Student: The target is a metallopeptidase family protein from Sinomonas.
Target sequence: MPAILPGSRTRGERFEDWVLDSADRLQEIRGNELEGVEYVVEEIPPGLEQILREGGRPPQGSVTRPTREEPARITVYRRVVETEAPSASEAQDLVHDVVVEYTAALLNVAPETLDPYYRGYR
Starting binder, our first template: MSSSERNEKAADYLLRMAQNIIDEMEEDPDMDDETAKKKEDQLEYIFKLFENFAGDDDDLSESQRELYRKQREAFEEYKRRRRRRRRRR

The predicted pose of the binder on its target:
Amino acid sequence: MPAILPGSRTRGERFEDWVLDSADRLQEIRGNELEGVEYVVEEIPPGLEQILREGGRPPQGSVTRPTREEPARITVYRRVVETEAPSASEAQDLVHDVVVEYTAALLNVAPETLDPYYRGYR
Amino acid sequence: MSSSERNEKAADYLLRMAQNIIDEMEEDPDMDDETAKKKEDQLEYIFKLFENFAGDDDDLSESQRELYRKQREAFEEYKRRRRRRRRRR
Repeated sequence: MPAILPGSRTRGERFEDWVLDSADRLQEIRGNELEGVEYVVEEIPPGLEQILREGGRPPQGSVTRPTREEPARITVYRRVVETEAPSASEAQDLVHDVVVEYTAALLNVAPETLDPYYRGYR
Repeated sequence: MSSSERNEKAADYLLRMAQNIIDEMEEDPDMDDETAKKKEDQLEYIFKLFENFAGDDDDLSESQRELYRKQREAFEEYKRRRRRRRRRR
């Protein structure tokens, strides 16, 4: 099993950086609208077994709308995204598209209004 | 819960899901081809998800890896038995 060297980034840490970098870019565009929005990574979506048994497609992310007590949250499901990326080298682009799509859903706008380079790879 | 504990719990969940499907396939070796195909596709997707736990940031135990290996072997044996039954028909 390979050892983790001091200062090296794990695959999970790189994935989280991609999500946060994408969120930062969107905040530069829509800053006040995205103030306080949490961006988090989870391993697998809830209810995966039921989704698969029903023949559904596991989600790549989700939106949790804000309440009086909790901010809005955009969740990215790491293992689903990694499995569905066309290649490891393209996973970063897919992460960006997922962040854009679910942030757009939160704001009730088309993804293209947030990022003109959005391509909709799913 | 820590990141390591979350990873271990997610990996165990995937192994449990896979085992449930394998058990269903072994309990009904004569299930129709459409149903068998659906279960095979589900199992293959779960295996793909589990394989993404590989790497230096994954905390898979030796027992988890061994169970996965046994599940892969059981699936291959199931597929061989199904092919033999079709040839006899």
The structures here are modelled and the outcomes computed from them, not measured, so any effect on binding is a prediction. The first design carries D58E, in a loop of the binder. How does it do?

Tutor: It ranks level with the template, which therefore stays as it is. Neither the binder's D58 nor its replacement E58 holds a lasting contact with the target. Both side chains are acidic, so the mutation changes length and keeps the charge, which probably explains why so little happens.

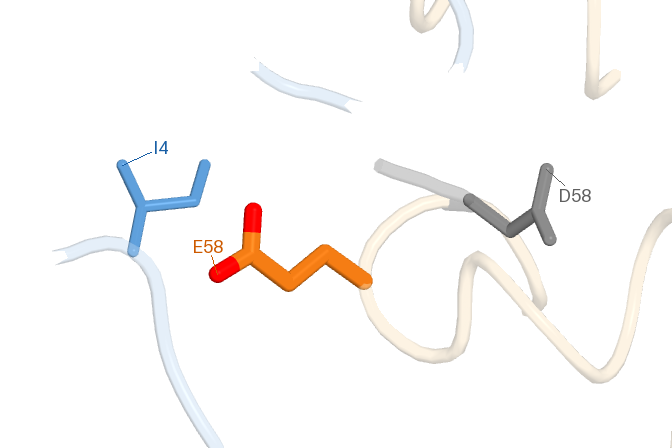
Close-up of D58E, with the old side chain gray, the new one orange and the target's I4 blue; the old binder is laid onto the new pose. These views use one predicted model apiece and draw its polar contacts as dashes; the text goes by what most predictions agree on, which may be fewer bonds.

Student: Next is L49Q, in the binder's second helix. What happens when leucine becomes glutamine there?

Tutor: This design is a far poorer predicted binder, so L49 stays. In the template, L49 rests against the target's R79 and T83. Q49 keeps the R79 contact but loses T83, and the binder's Y45 gives up its hydrogen bond to the target's E84. A likely reason is that a polar amide is a weak substitute for a greasy side chain in this spot.

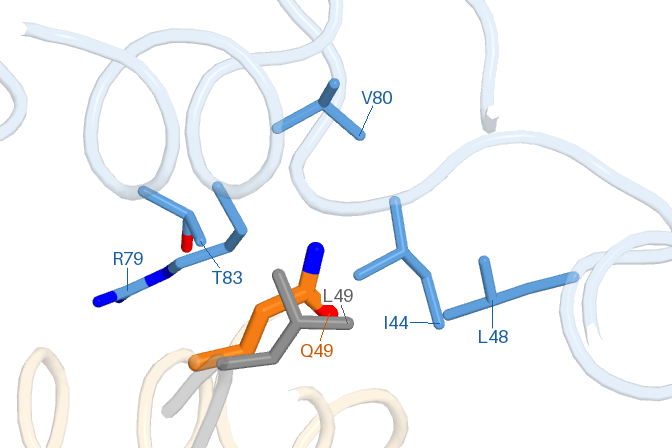
Close-up of L49Q beside the target's I44, L48, R79, V80 and T83.

Student: And L49A, which shortens the side chain but leaves it nonpolar?

Tutor: L49A ranks about the same as the template, and it isn't carried forward. A49 has only a light touch on the target's T83, and the Y45 bond to E84 is lost again. Elsewhere there are gains: the binder's L14 now sits against I44, N20 hydrogen-bonds to E49, and K48 hydrogen-bonds to the backbone of T83. Those gains may offset what the smaller side chain gives up.

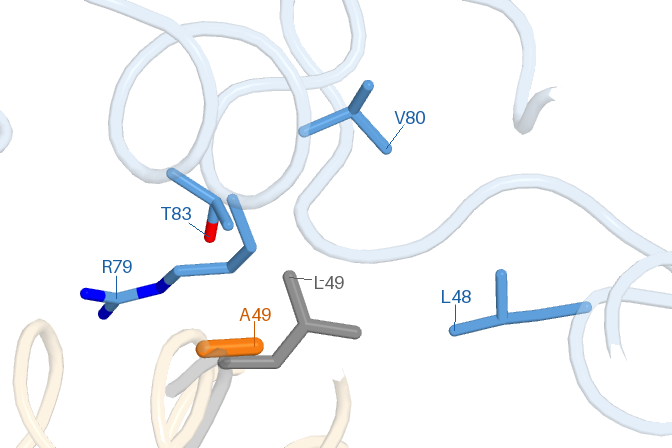
Close-up of L49A beside the target's L48, R79, V80 and T83.

Student: The following design has two mutations, L14A in the first helix and K48V in the second. How does the pair fare?

Tutor: The pair is predicted to impair binding, and neither mutation is kept. L14 grazes the target's L48 in the template, and A14 reaches nothing steadily. V48 still lies against T83, as K48 did. N20 gains a hydrogen bond to E49, while Y45 loses E84 and L49 loses T83. The smaller A14 and the weakened L49 contact may both matter, but the two mutations came together, so the blame can't be divided.

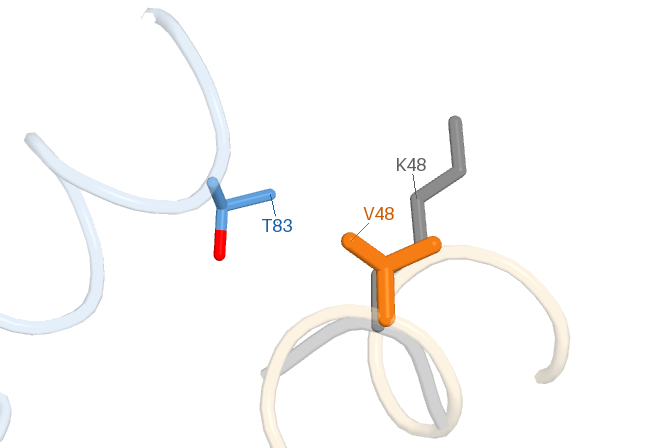
Close-up of K48V beside the target's T83.

Student: Now L49Q returns, this time with R65Y in the third helix. Where does that land?

Tutor: It ranks far worse than the template, which is unchanged. Position 65 has no lasting target contact with either residue. Q49 looks busy: it touches R79, hydrogen-bonds to that residue's backbone and also hydrogen-bonds to T83. L14 gains I44, N20 gains E49, and the binder's R6 forms a salt bridge with E16, while Y45 loses E84. The contact list doesn't explain so large a drop. Still, L49Q alone was also far worse, which fits a cost for polarity at 49.

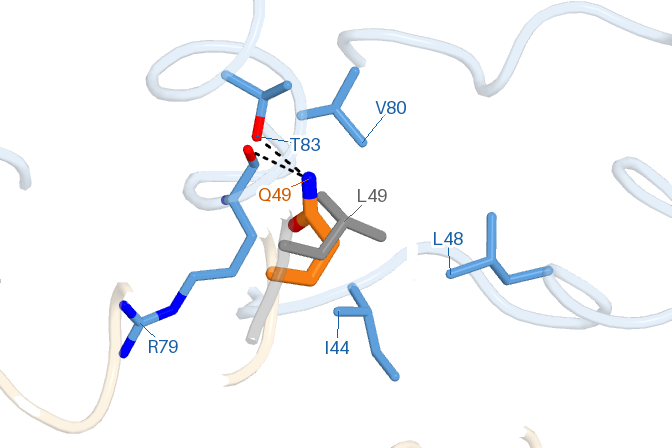
Close-up of L49Q, from the design that also carries R65Y, beside the target's I44, L48, R79, V80 and T83.

Student: Let's move along the same helix to N52S. What does the smaller polar residue do?

Tutor: N52S is a better predicted binder, so S52 becomes part of the template. N52 hydrogen-bonds to the target's T83 and, through its own backbone, to R79. S52 keeps the backbone bond and drops the one to T83. Meanwhile the neighbouring L49 adds a contact with V80. Perhaps the smaller side chain leaves L49 more room, though the contacts only hint at this.

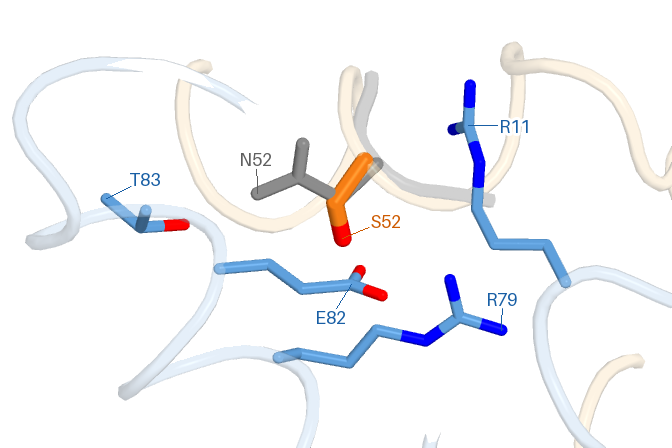
Close-up of N52S beside the target's R11, R79, E82 and T83.

Student: With S52 in place, the next design swaps a loop acid for a large aromatic: D56W. Does that matter?

Tutor: Hardly: it is predicted to bind about as well as the template, and D56 stays. D56 lies against the target's R11 and forms a salt bridge with it. W56 has no charge to offer R11 and makes no steady contact, and Y45 also loses its touch on T83. One might expect a penalty, and the contacts don't show why there is none. The salt bridge may simply be worth little in this model.

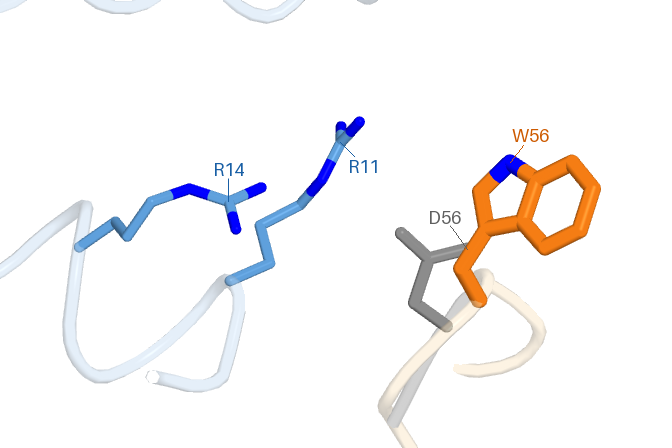
Close-up of D56W beside the target's R11 and R14.

Student: Then position 52 again, now with a bulky ring: S52F. Better or worse?

Tutor: Worse, by prediction, so S52 remains. F52 keeps the backbone hydrogen bond to R79 and adds contacts with R79, E82 and T83. In exchange, Y45 loses T83 and L49 loses V80. A plausible reading is that the large ring crowds its neighbours, so more contact at 52 doesn't mean a better interface overall.

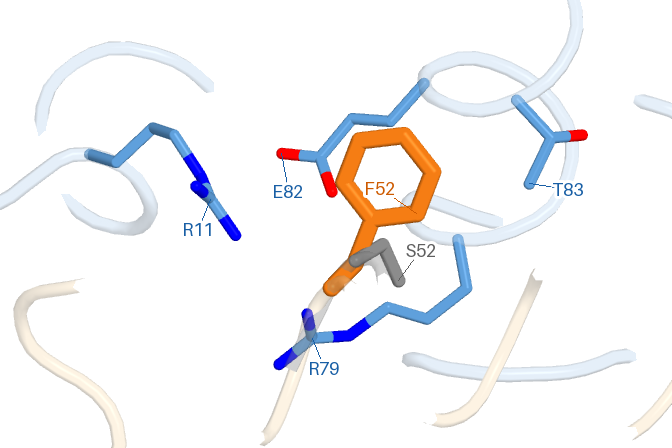
Close-up of S52F beside the target's R11, R79, E82 and T83.

Student: What about D57E, another acid-for-acid change in the loop?

Tutor: It ranks about even with the template and isn't adopted. D57 hydrogen-bonds to the backbone of the target's R11, whereas E57 settles on nothing in this model. The negative charge is retained, which may be why losing that bond costs so little.

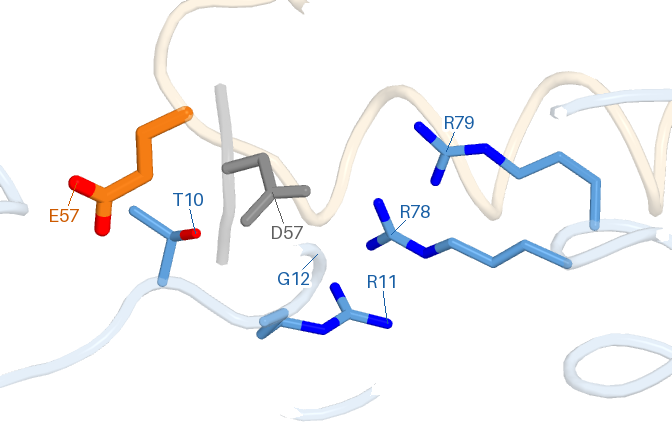
Close-up of D57E beside the target's T10, R11, G12, R78 and R79.

Student: Back in the first helix, Y13A trims a tyrosine down to a methyl group. What is predicted?

Tutor: Y13A is predicted to improve binding, and A13 joins S52 in the template. Y13 leans on the target's I44 and hydrogen-bonds to the backbone of E49, while A13 only grazes I44. Around it, the binder's R16 forms a salt bridge with E49 and N20 hydrogen-bonds to the same residue. Q42 loses a hydrogen bond to the backbone of L52, and Y45 loses T83. The new charge pairing at E49 may repay the loss of the tyrosine.

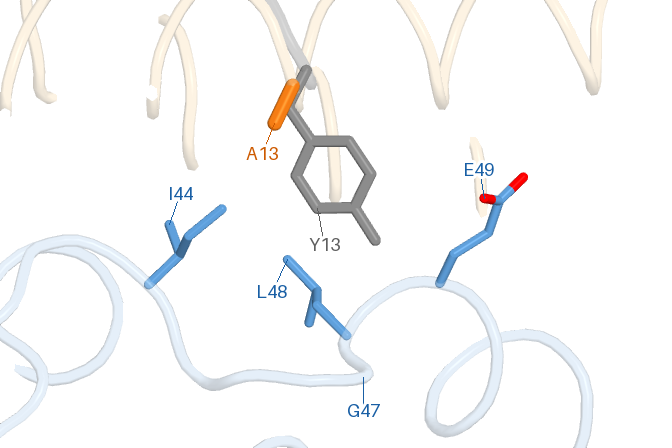
Close-up of Y13A beside the target's I44, G47, L48 and E49.

Student: On this template, L49 touches R79, V80 and T83. What if it becomes a charged residue, L49K?

Tutor: The design ranks far worse, so the leucine stays. The whole binder settles differently on the target, and K49 ends up against E49 in a salt bridge. The binder's R6 loses its salt bridge with E16, A10 loses I44, and R16 loses its own salt bridge with E49. Lysine brings a positive charge to a site beside R79, also positive, which probably makes the original placement unfavourable.

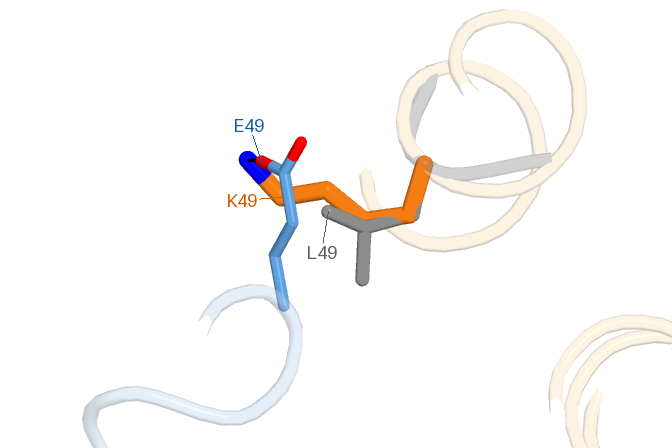
Close-up of L49K beside the target's E49, with the old binder laid onto the new pose.

Student: N20 now hydrogen-bonds to the target's E49. Would a histidine do, as in N20H?

Tutor: It would, as far as the prediction goes: the design is neither better nor worse, and N20 is retained. H20 also hydrogen-bonds to E49, which may be why the swap is tolerated. Q42 regains the backbone of L52, while R16 loses E49 and the backbone of S52 loses a hydrogen bond to R11.

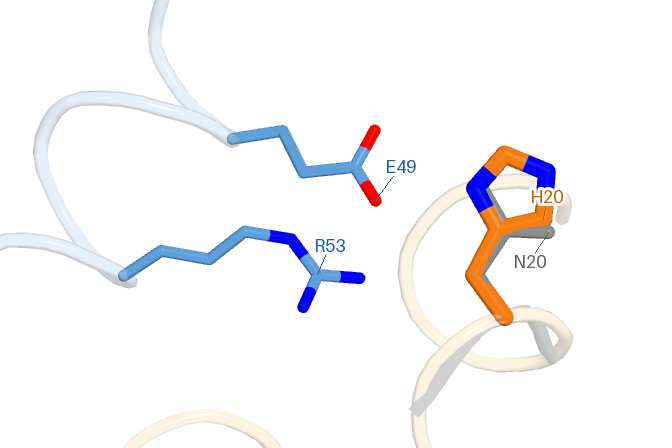
Close-up of N20H beside the target's E49 and R53.

Student: D58 comes up again, this time losing its side chain altogether in D58G. Any effect?

Tutor: No real change in predicted rank, and D58 stays. Neither residue has a lasting target contact here, which fits the flat result. Two contacts disappear elsewhere, R16 with E49 and the backbone of S52 with R11, the same pair lost in the equally neutral N20H.

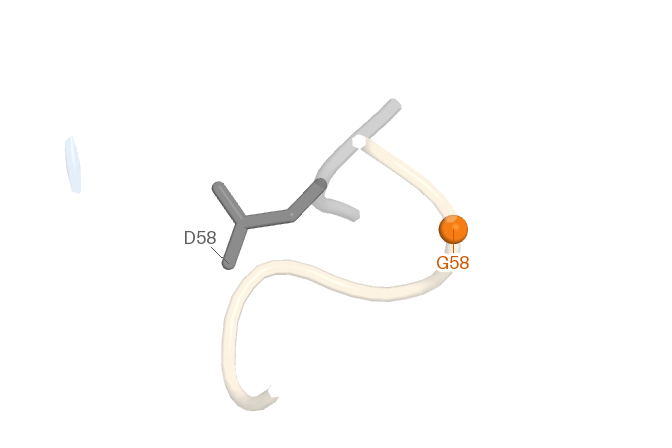
Close-up of D58G, with the old binder laid onto the new pose; no target residue is close enough to be drawn.

Student: Here's another double: L14F in the first helix with K39H in the second. How does it rank?

Tutor: Far worse than the template, and neither is carried forward. L14 sits against the target's I44, while F14 turns up against L48 and L52 instead. K39 lies near R53, positive beside positive, and H39 is clear of the target. Y45 gains contacts with T83 and E84, including a hydrogen bond to E84. On the other side, R6 loses salt bridges with E16 and E43, and N7 loses a hydrogen bond to R79. Those lost charge pairs may contribute, but the design can't say which mutation is responsible.

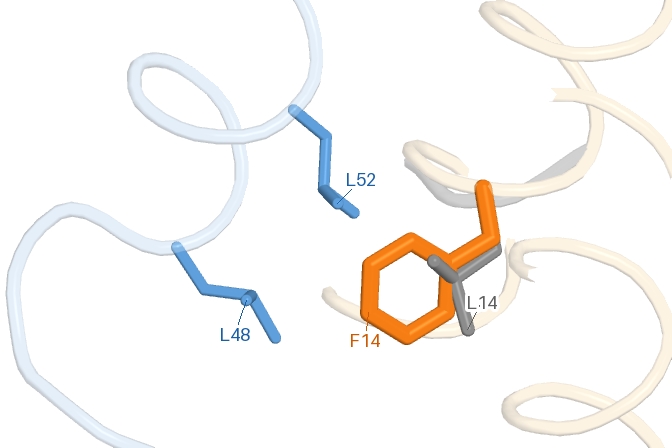
Close-up of L14F beside the target's L48 and L52, with the old binder laid onto the new pose.

Student: And L49S, small and polar?

Tutor: L49S is a poorer predicted binder, so L49 survives again. S49 hydrogen-bonds to T83 but no longer covers R79 or V80. Y45 gains T83, and K48 gains a hydrogen bond to the backbone of T83. R6 loses E43, and both A10 and L14 come away from I44. The likely reason is lost nonpolar contact that one hydrogen bond doesn't replace.

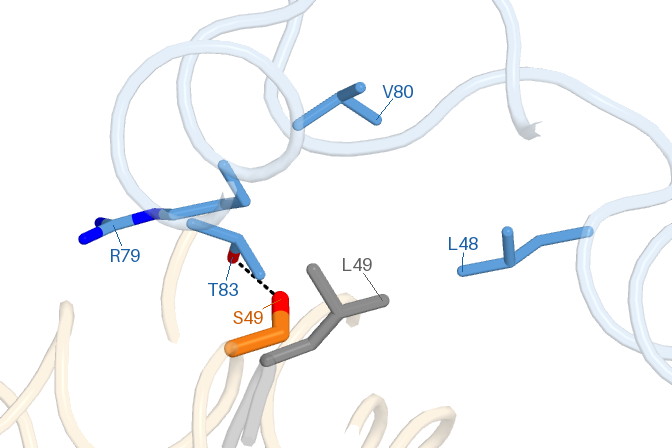
Close-up of L49S beside the target's L48, R79, V80 and T83.

Student: Next, K39D reverses a charge in the second helix while L49T changes the leucine. What does the pair do?

Tutor: Together they rank far worse, and the template keeps both original residues. D39 forms a salt bridge with the target's R79, as opposite charges should. But the binder shifts on the target, T49 lands against E49, and contacts go missing: R6 with E43, L14 with I44, R16 with E49. Losing leucine at 49 is a reasonable suspect, given the other polar swaps there, yet this pair doesn't isolate it.

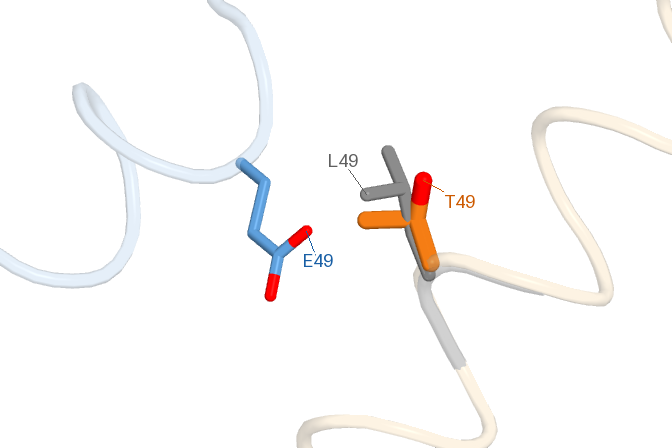
Close-up of L49T, from the design that also carries K39D, beside the target's E49, with the old binder laid onto the new pose.

Student: How about K38D, a charge reversal one position earlier?

Tutor: The predicted ranking is essentially unchanged, so K38 stays. Neither residue has a steady contact with the target, and a side chain that touches nothing has little to lose.

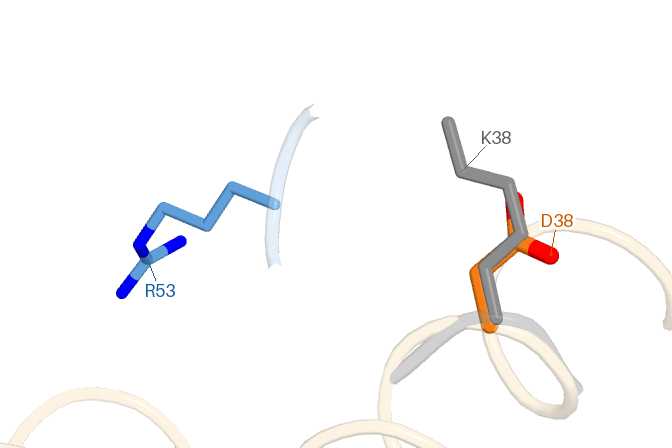
Close-up of K38D beside the target's R53.

Student: And K38M, which removes the charge?

Tutor: Again it is on a par with the template, and it isn't adopted. M38 brushes the target's R53, and Q42 gains a hydrogen bond to the backbone of L52. Such a faint contact probably adds little.

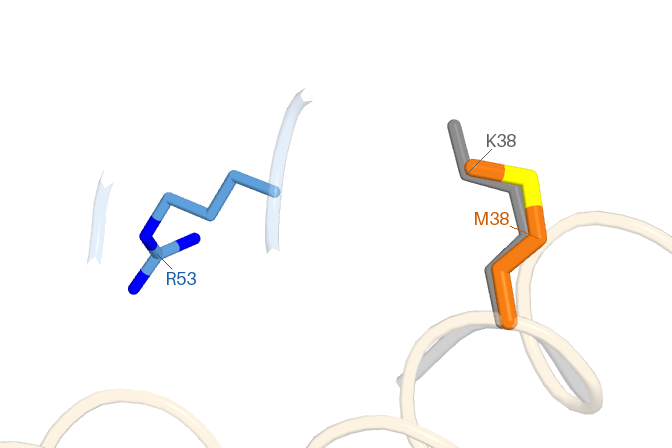
Close-up of K38M beside the target's R53.

Student: This design pairs N7R in the first helix with D57E in the loop. What comes of it?

Tutor: The pair is a better predicted binder, and both mutations enter the template. N7 hydrogen-bonds to the target's R79. R7 instead lies against E43, an opposite charge, though it also sits near the positive R79. D57 touches T10 and R11 and hydrogen-bonds to R11's backbone. E57 keeps both touches, hydrogen-bonds to the backbone of G12 and adds a salt bridge with R78. Q42 gains the backbone of L52, while R6 loses E16 and E43 and R16 loses E49. The new charge pairings may help. D57E alone was neutral on an earlier template, but N7R was never tried alone, so the credit stays shared.

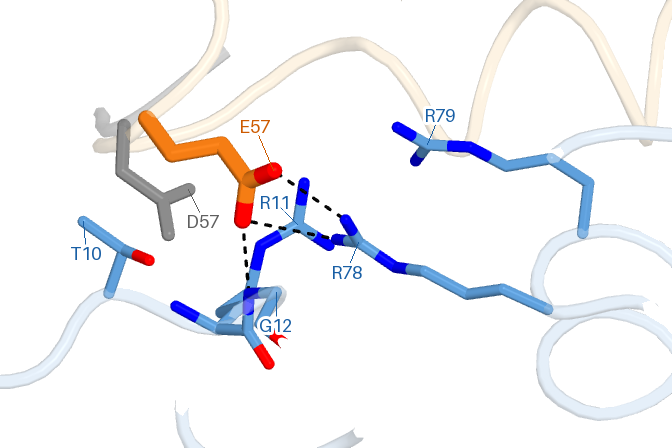
Close-up of D57E, from the design that also carries N7R, beside the target's T10, R11, G12, R78 and R79.

Student: So which design finishes on top, and what does it contain?

Tutor: That one, with N7R, Y13A, N52S and D57E. It ranks far better than the starting binder, and its modelled interface is confident.
Final binder: MSSSERREKAADALLRMAQNIIDEMEEDPDMDDETAKKKEDQLEYIFKLFESFAGDEDDLSESQRELYRKQREAFEEYKRRRRRRRRRR

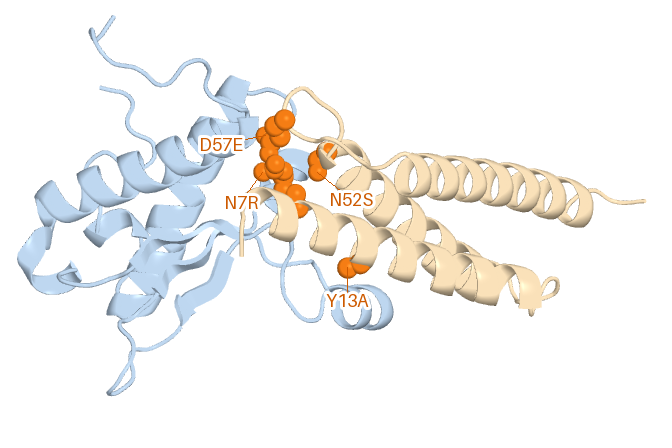
The whole final complex, with the target pale blue, the binder pale orange and the side chains that differ from the start shown as orange spheres.

Student: What does this target want from a binder, then?

Tutor: The predictions favor a nonpolar residue at binder position 49, against the target's R79 and T83. Leucine is the safest choice. Alanine held level on the first template, serine ranked worse, and glutamine and lysine far worse. Threonine also did badly, but alongside K39D.

At 52, they favor something small: serine over asparagine, and serine over phenylalanine. At 13, alanine beats tyrosine. Position 14 sits by I44 as leucine; alanine and phenylalanine both appeared in poorer designs, but each time with a second mutation, so that lesson is tentative.

Charge matters around the edges. The target offers positive R11, R78 and R79 near the binder's loop, where acids at 56, 57 and 58 make salt bridges in the final model. Yet W56, E58 and G58 were all neutral when tried, so no single acid there looks essential. Arginine at 7 beside E43 and glutamate at 57 beside R78 are favored as a pair. At 20, asparagine and histidine both serve E49, and 38 tolerates nearly anything tried.

Other contacts in the final model were never tested by mutation: E24 with R53, M17 with L48 and E49, I46 and Q42 with L52, and F53 with R79. Keeping them is sensible, but unproven even by prediction.

What to avoid is polarity or charge at 49 and bulk at 52. Be wary, too, of counting contacts: Q49 and F52 both gained some and still ranked worse.